Designing a minibinder for a DUF6150 family protein

How can a small protein cover a surface where aromatic rings lie among polar and charged groups? Rings favor burial, while polar groups need partners to replace the water they lose. Our target, a DUF6150 family protein from Flavobacterium, poses this problem. Nothing here is measured; every structure and outcome is a computed prediction.

Target: MKKILFTTCFLISFCGYSQEYHIDNTNINSFKVYEVNAPEQADVFVFFVKNKGQINKKYCWFIGKRTATSSPIRYVYFPQQADLKIYRVKIKEQAGYKKGG

Starting 93-residue binder: MSKKEKFLKKLKEVIKELKEIHEKGPENETEKKVIDFLEDLYEEAEKNFDLEEIYEKFVIKGDAPVPHDHPPPSEEFQKKSSKFYEFFLKLAQ

Structure prediction before any mutation:
Amino acid sequence: MKKILFTTCFLISFCGYSQEYHIDNTNINSFKVYEVNAPEQADVFVFFVKNKGQINKKYCWFIGKRTATSSPIRYVYFPQQADLKIYRVKIKEQAGYKKGG
Amino acid sequence: MSKKEKFLKKLKEVIKELKEIHEKGPENETEKKVIDFLEDLYEEAEKNFDLEEIYEKFVIKGDAPVPHDHPPPSEEFQKKSSKFYEFFLKLAQ
Repeated sequence: MKKILFTTCFLISFCGYSQEYHIDNTNINSFKVYEVNAPEQADVFVFFVKNKGQINKKYCWFIGKRTATSSPIRYVYFPQQADLKIYRVKIKEQAGYKKGG
Repeated sequence: MSKKEKFLKKLKEVIKELKEIHEKGPENETEKKVIDFLEDLYEEAEKNFDLEEIYEKFVIKGDAPVPHDHPPPSEEFQKKSSKFYEFFLKLAQ
């Protein structure tokens, strides 16, 4: 795990994973996401929050403007292009469910 | 048939099928953008068929990304468009 400051790394680890993203359609390294319309086709369920302060667990995603802590993602046209296929849920408690599990 | 003829025939067929699915379902902006992208691809490929350029657009770049703040395409739409993508990958080998 690459560290800049031990205190900073501890805060990030304590809060869990970064679930803060920004759309960057020009970055070849952006994480590629495809949203499916059938839960059986998804890799994981995702709940979208309205601001980053509402991120309280993995797969509660905030997509906003680019910040120092946000990671680039983009949505793709076809599921075969995606690094992750997500199903959008309306109940936060459902976030993180994975098929077969 | 040539690869150009196979590609254009199949692309025209899938555009027609996707339009039919889109028209009978609820309003869906993401479906519309996918159809527009495929129609633009058809026009370009008809004038200048370049399989490597098409591969770059489909596989590497994804030049016209799907809007994240709109509902995803219907399941029927996604299945049909996915089958076309699989066809293209085999054609481009």

Each step alters the incumbent, the best design so far, and its substitutions carry forward only if it takes over. Residues belong to the binder unless marked as the target's.

Would isoleucine in place of Phe37, with serine in place of Ala64, bind better or worse than the start? Worse, by prediction. Both original residues rest against target Tyr77. The variant cannot be placed reliably, so poorer coverage of that ring is only an inference.

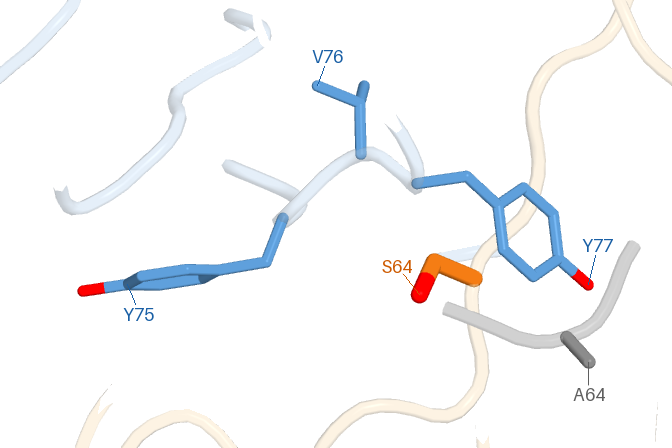
Serine in place of Ala64 near target Tyr75, Val76 and Tyr77, with the old side chain gray, the new orange and target residues blue. The close-ups each come from a single predicted structure, whose polar contacts are dashed; some don't hold up in repeat predictions, and the text doesn't count them.

Are serine in place of Pro65, aspartate in place of Gln78 and serine in place of Glu86 beneficial, detrimental or neutral? Strongly detrimental, as modelled. Pro65 touches target Asn25, Gln78 hydrogen-bonds to target Tyr34 and nearby backbone, and Glu86 to target Gln80. No dependable structure shows which change matters.

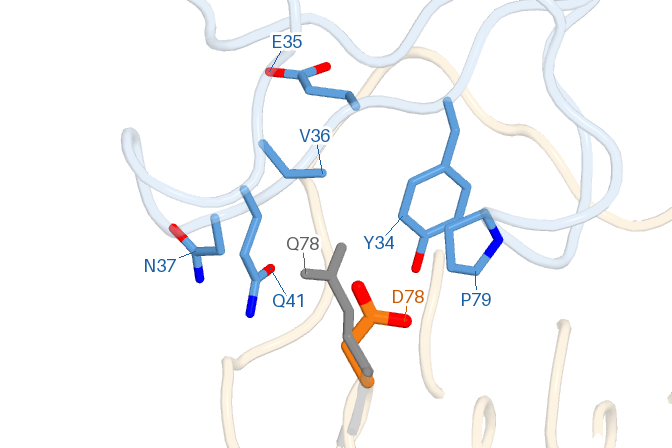
Aspartate in place of Gln78, overlaid on the earlier pose near target Tyr34, Glu35 and Asn37.

With alanine in place of Val34, aspartate in place of Phe37 and lysine in place of Tyr85, is predicted binding weaker? Yes, far weaker. The originals cover target Tyr77 and Phe78. The new arrangement is uncertain, but lost bulk and added charges probably suit those rings poorly.

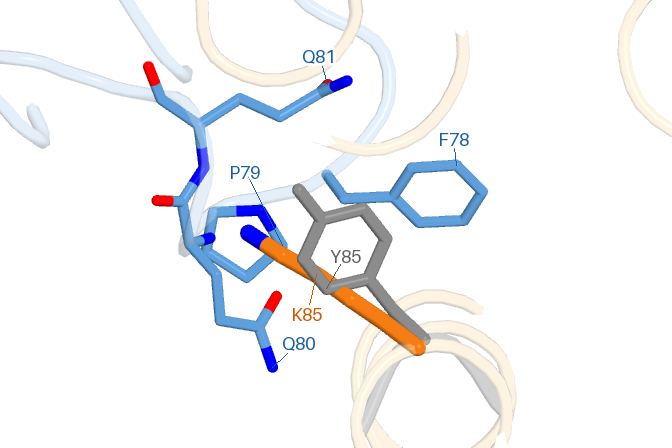
Lysine in place of Tyr85, overlaid on the earlier pose near target Phe78, Gln80 and Gln81.

Where does tryptophan in place of Phe58, with threonine in place of Tyr85, stand against the incumbent? Far behind in predicted binding. Both original rings meet target Phe78. Enlarging one and removing the other may spoil that fit, though no trustworthy pose emerges.

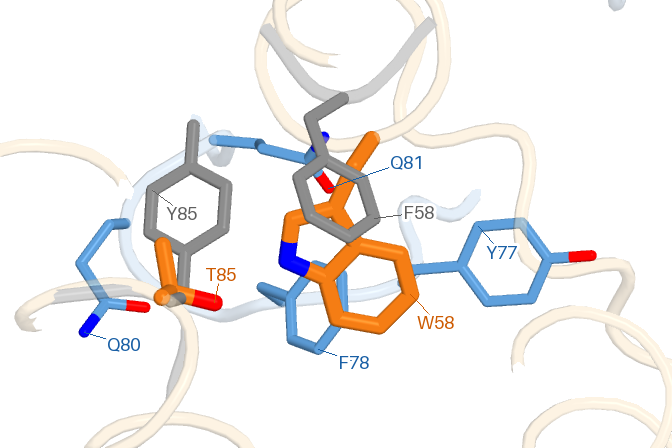
Tryptophan in place of Phe58 and threonine in place of Tyr85, overlaid on the earlier pose near target Phe78 and Gln81.

Threonine in place of Gln78 and glutamine in place of Leu89 leave binding about equal: true or false? False; predicted binding improves, and this becomes the incumbent. Thr78, in helix 4, gives up glutamine's bonds to target backbone but keeps the hydrogen bond to target Tyr34 and adds packing against target Gln41 and Pro79. Position 89 makes no lasting contact, so threonine is the likelier, unproven, cause.

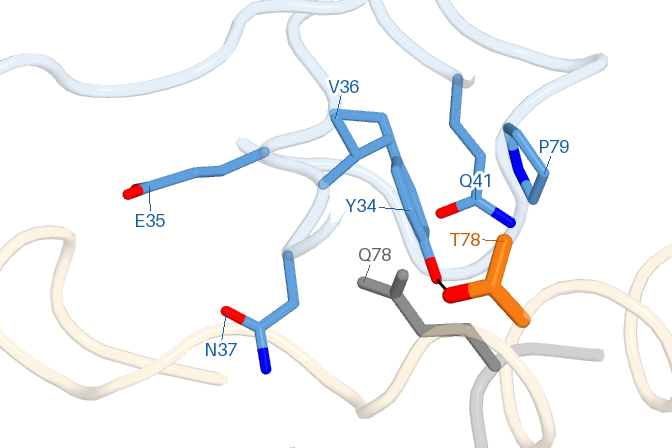
Threonine in place of Gln78 near target Tyr34, Gln41 and Pro79.

Do leucine in place of Ala64 and glutamine in place of Thr78 compromise recognition? Yes, predicted recognition suffers. Ala64 only grazes target Asn25, so losing threonine's snug fit is a plausible cause, although the variant's position is unresolved.

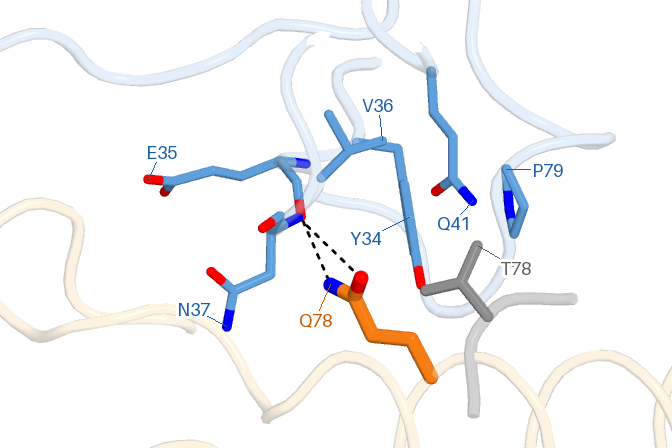
Glutamine in place of Thr78 near target Tyr34, Gln41 and Pro79.

Would serine in place of Thr78, with glutamate in place of Lys79, bind better or worse? Far worse, the prediction says. Serine keeps the hydroxyl but lacks threonine's methyl, which may cost packing. The charge reversal beside target Gln41 could also matter, and no reliable structure separates them.

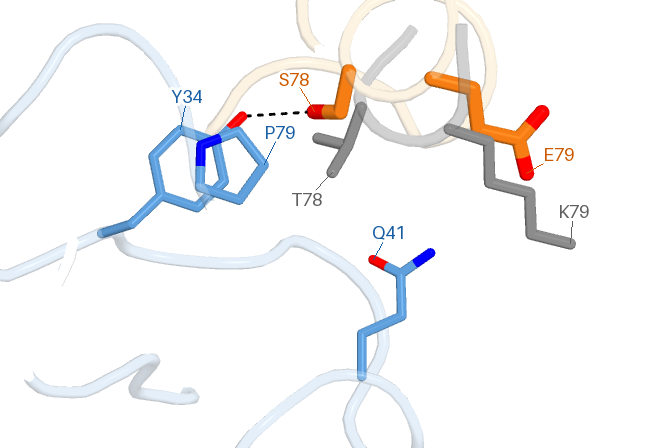
Serine in place of Thr78 and glutamate in place of Lys79 near target Tyr34, Gln41 and Pro79.

Which label fits serine in place of Val14, leucine in place of Ala64 and asparagine in place of Glu75: beneficial, detrimental or neutral? Beneficial, as computed, and all three carry forward. Leu64 reaches from the loop across target Tyr75, Val76 and Tyr77. Asn75 hydrogen-bonds to target Gln41 and removes a negative charge beside target Glu40. Added burial and relieved repulsion may both help; position 14 makes no steady contact.

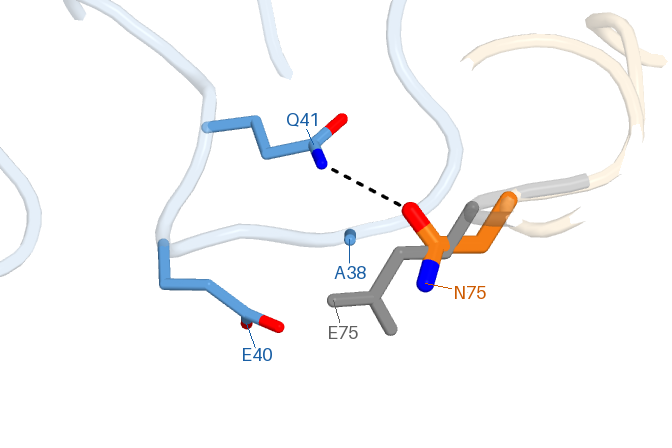
Asparagine in place of Glu75 near target Ala38, Glu40 and Gln41.

With threonine in place of Asp63, methionine in place of Pro73 and serine in place of Glu86, does the design bind less well? Yes, by prediction. Yet Thr63 gains hydrogen bonds to target Asn25, Arg74 and Tyr77, Met73 meets target Tyr34, and Ser86 bonds to target Gln80. Pro72 does lose target Val36, but the contacts do not readily explain the decline.

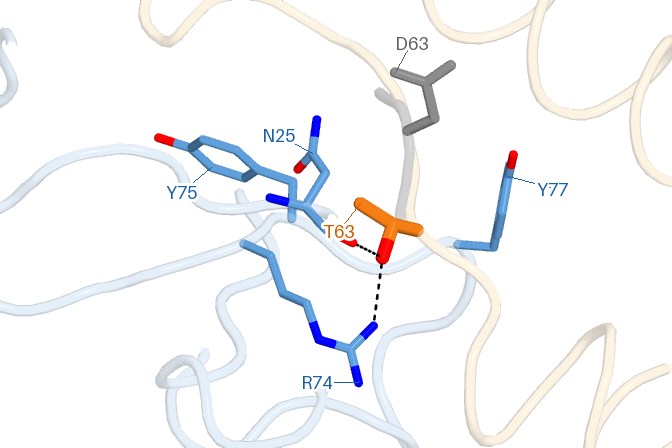
Threonine in place of Asp63 near target Asn25, Arg74 and Tyr77.

Where do valine in place of Lys61, threonine in place of Pro72 and serine in place of Lys79 leave predicted binding? Far behind the incumbent. The lysines merely brush the target, whereas Pro72 lies along target Glu35, Val36 and Asn37. Losing its rigid ring is a reasonable suspect, without a credible pose to confirm it.

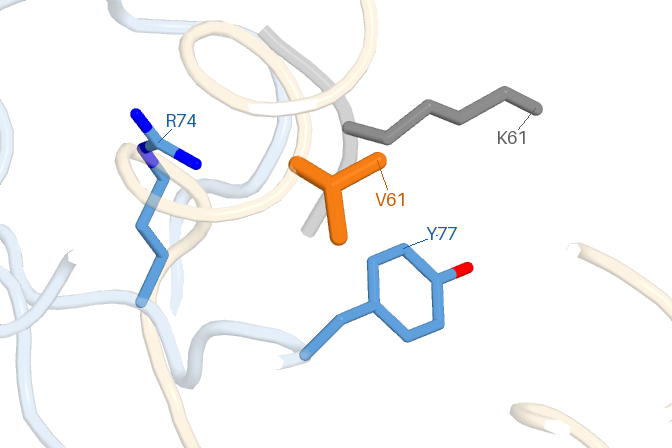
Valine in place of Lys61, overlaid on the earlier pose near target Arg74 and Tyr77.

Lysine in place of Thr30, glutamate in place of Lys61 and threonine in place of Asp63 make little difference: true or false? False; modelled binding improves, giving a new incumbent. Lys30 forms a salt bridge with target Glu35 where threonine had no steady partner. Glu61 replaces a positive charge near target Arg74, though contact stays marginal. Thr63 again engages target Asn25, Arg74 and Tyr77, but it also appeared in a losing variant, so its companions seem to matter.

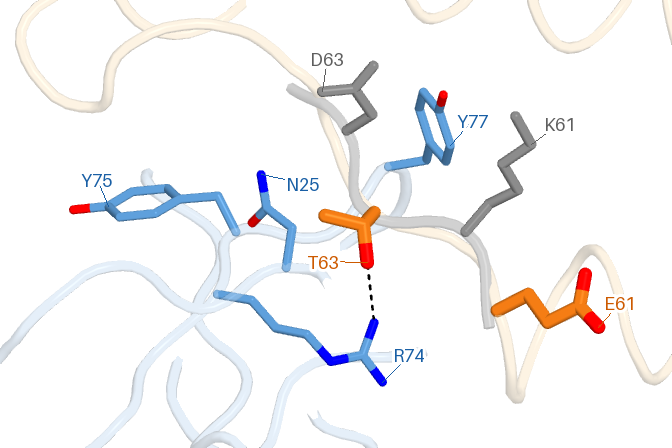
Threonine in place of Asp63 and glutamate in place of Lys61 near target Asn25 and Arg74, with the old binder overlaid on the new pose.

Does glutamate in place of Lys33 compromise recognition? No, predicted recognition is about the same, and Lys33 stays. Either side chain only skims target Tyr77, which probably makes its charge unimportant.

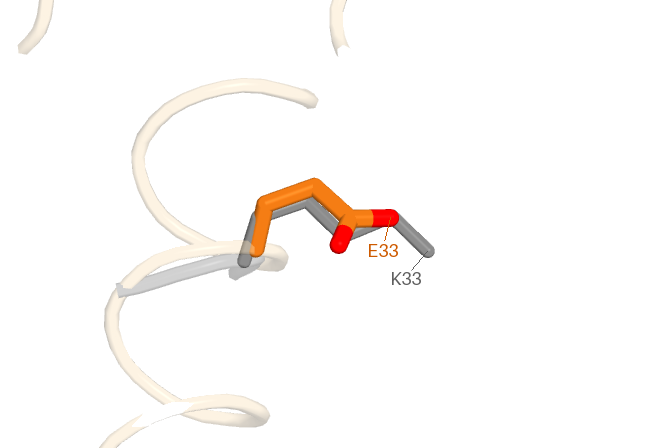
Glutamate in place of Lys33, with no target residue close enough to draw.

Would valine in place of Phe58 bind better or worse? Better, as predicted, and this lone substitution is kept. Valine, in helix 3, preserves the packing against target Phe78 and the backbone hydrogen bond to target Gln81. Phe84 now reaches target Phe78 as Val34 leaves it, while Gly62 and Ser82 gain bonds to target Gln81 and Gln80, respectively. Less bulk may let these neighbors settle closer.

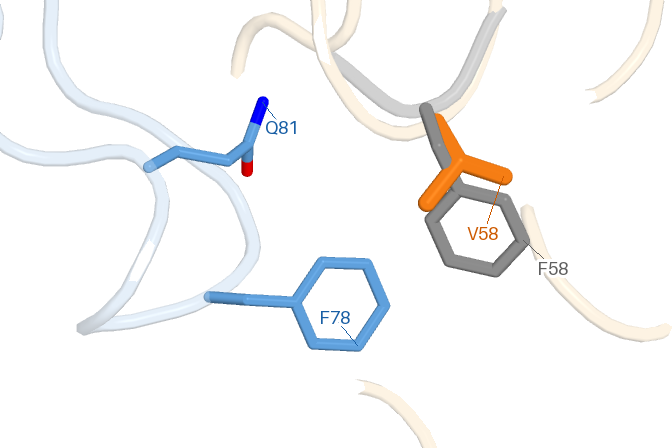
Valine in place of Phe58 near target Phe78 and Gln81.

Are valine in place of Phe37, glycine in place of Leu64 and glutamate in place of His70 beneficial, detrimental or neutral? Strongly detrimental to computed binding. Val37 retains target Tyr77 but loses target Phe78, and glycine surrenders all of leucine's packing. Position 70 remains peripheral, so lost hydrophobic cover is the likely explanation.

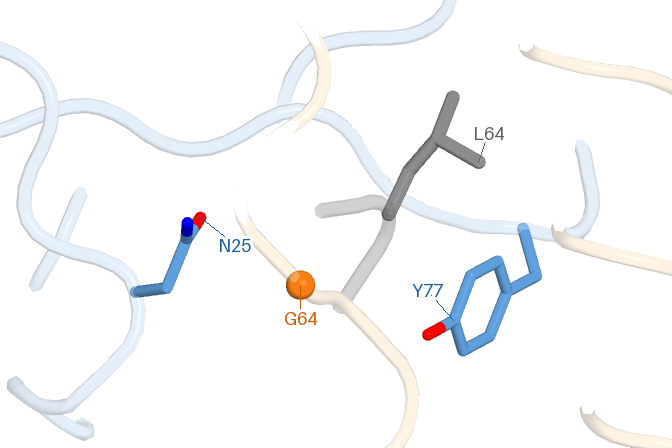
Glycine in place of Leu64 near target Asn25 and Tyr77, with the old binder overlaid on the new pose.

With methionine in place of Leu64, isoleucine in place of Pro72 and glutamine in place of Pro73, is expected binding weaker? Yes, far weaker. Methionine reproduces leucine's contacts, but Ile72 loses target Val36, and the Lys30 salt bridge and packing by Val58 and Asn75 disappear. Removing both prolines may loosen the loop and disturb distant contacts.

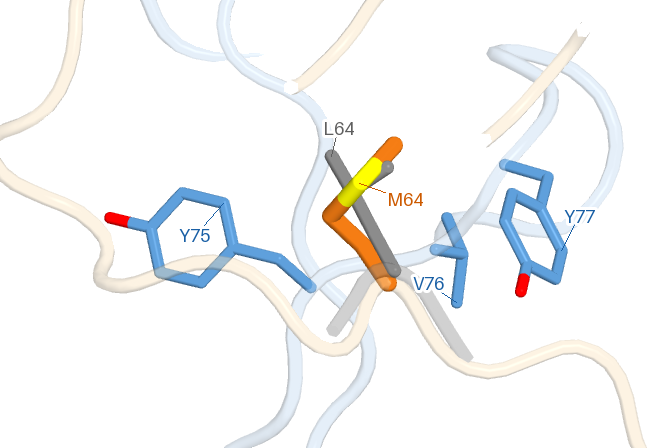
Methionine in place of Leu64 near target Tyr75, Val76 and Tyr77.

Where do valine in place of Pro65, tyrosine in place of Asp69 and asparagine in place of Ser82 put the design? Level in predicted binding, so the incumbent stays. Position 65 trades target Tyr77 for target Asn25, Asn82 still bonds to target Gln80, and position 69 hardly reaches target Arg88. The exchanges appear to balance.

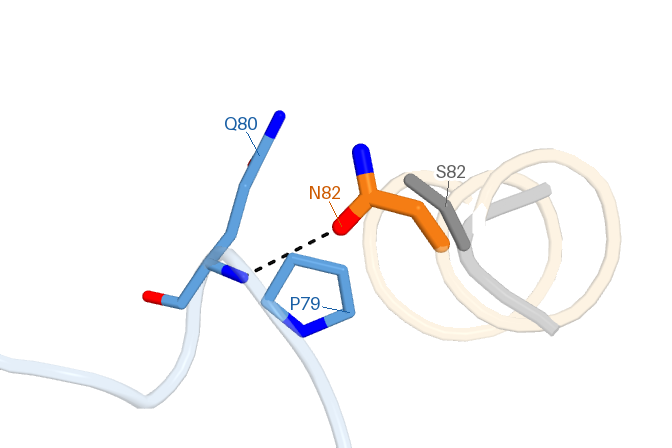
Asparagine in place of Ser82 near target Pro79 and Gln80.

Tyrosine in place of Val58, leucine in place of Val59 and tryptophan in place of Asp69 leave binding about equal: true or false? False; predicted binding is worse. Tyr58 loses steady contact, Leu59 takes over its contacts with target Phe78 and Gln81, and Phe84 leaves that ring. Trp69 stays marginal. A bulky residue at position 58 may again keep neighbors from settling.

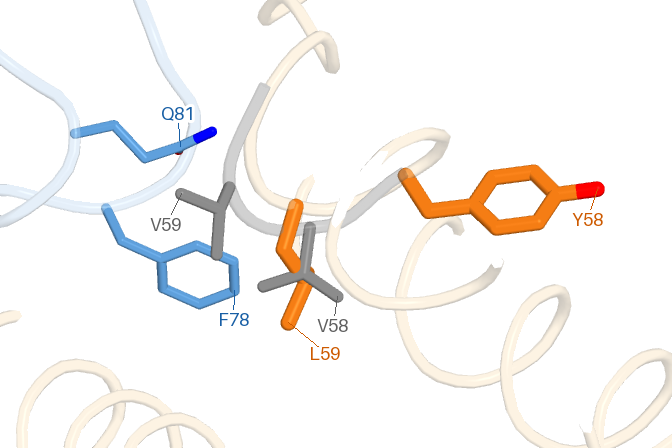
Tyrosine in place of Val58 and leucine in place of Val59 near target Phe78 and Gln81.

The best design overall is the one that introduces Val58, and it is predicted to bind far better than the start. It also carries Ser14, Lys30, Glu61, Thr63, Leu64, Asn75, Thr78 and Gln89.

Final sequence: MSKKEKFLKKLKESIKELKEIHEKGPENEKEKKVIDFLEDLYEEAEKNFDLEEIYEKVVIEGTLPVPHDHPPPSNEFTKKSSKFYEFFQKLAQ

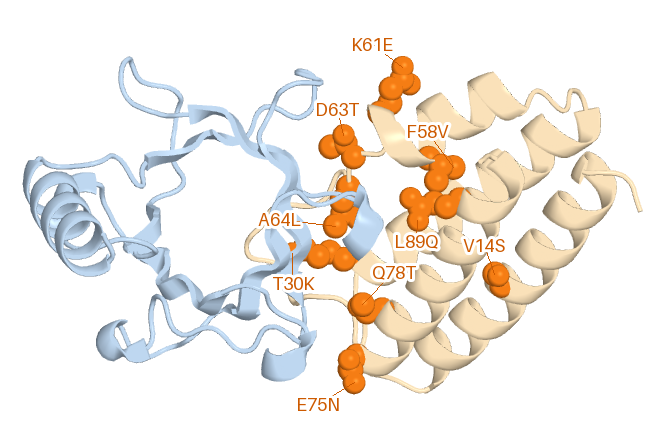
The final complex, with the target pale blue, the binder pale orange and side chains that differ from the start as orange spheres.

What, then, does this target want? The predictions favor hydrophobic cover for target Tyr77 and Phe78, supplied by aromatic Phe37, Phe84 and Tyr85, compact Val58 and aliphatic Leu64. They favor a loop that retains Pro72 and Pro73, with His68 against target Ile23, Ile63 and Tyr75, and with backbone hydrogen bonds from Thr63 and Leu64. Around this core they favor small polar residues, with threonine at 78 both bonding and packing against target Tyr34 and neutral asparagine at 75 near target Glu40, plus a positive charge at 30 facing target Glu35.

The predictions disfavor variants that shrink or charge positions 37 and 85, put an aromatic ring at 58, strip the side chain from 64 or replace the paired prolines. Among these preferences, only valine over phenylalanine at 58 rests on an isolated substitution; the others are inferred from contacts and combined changes.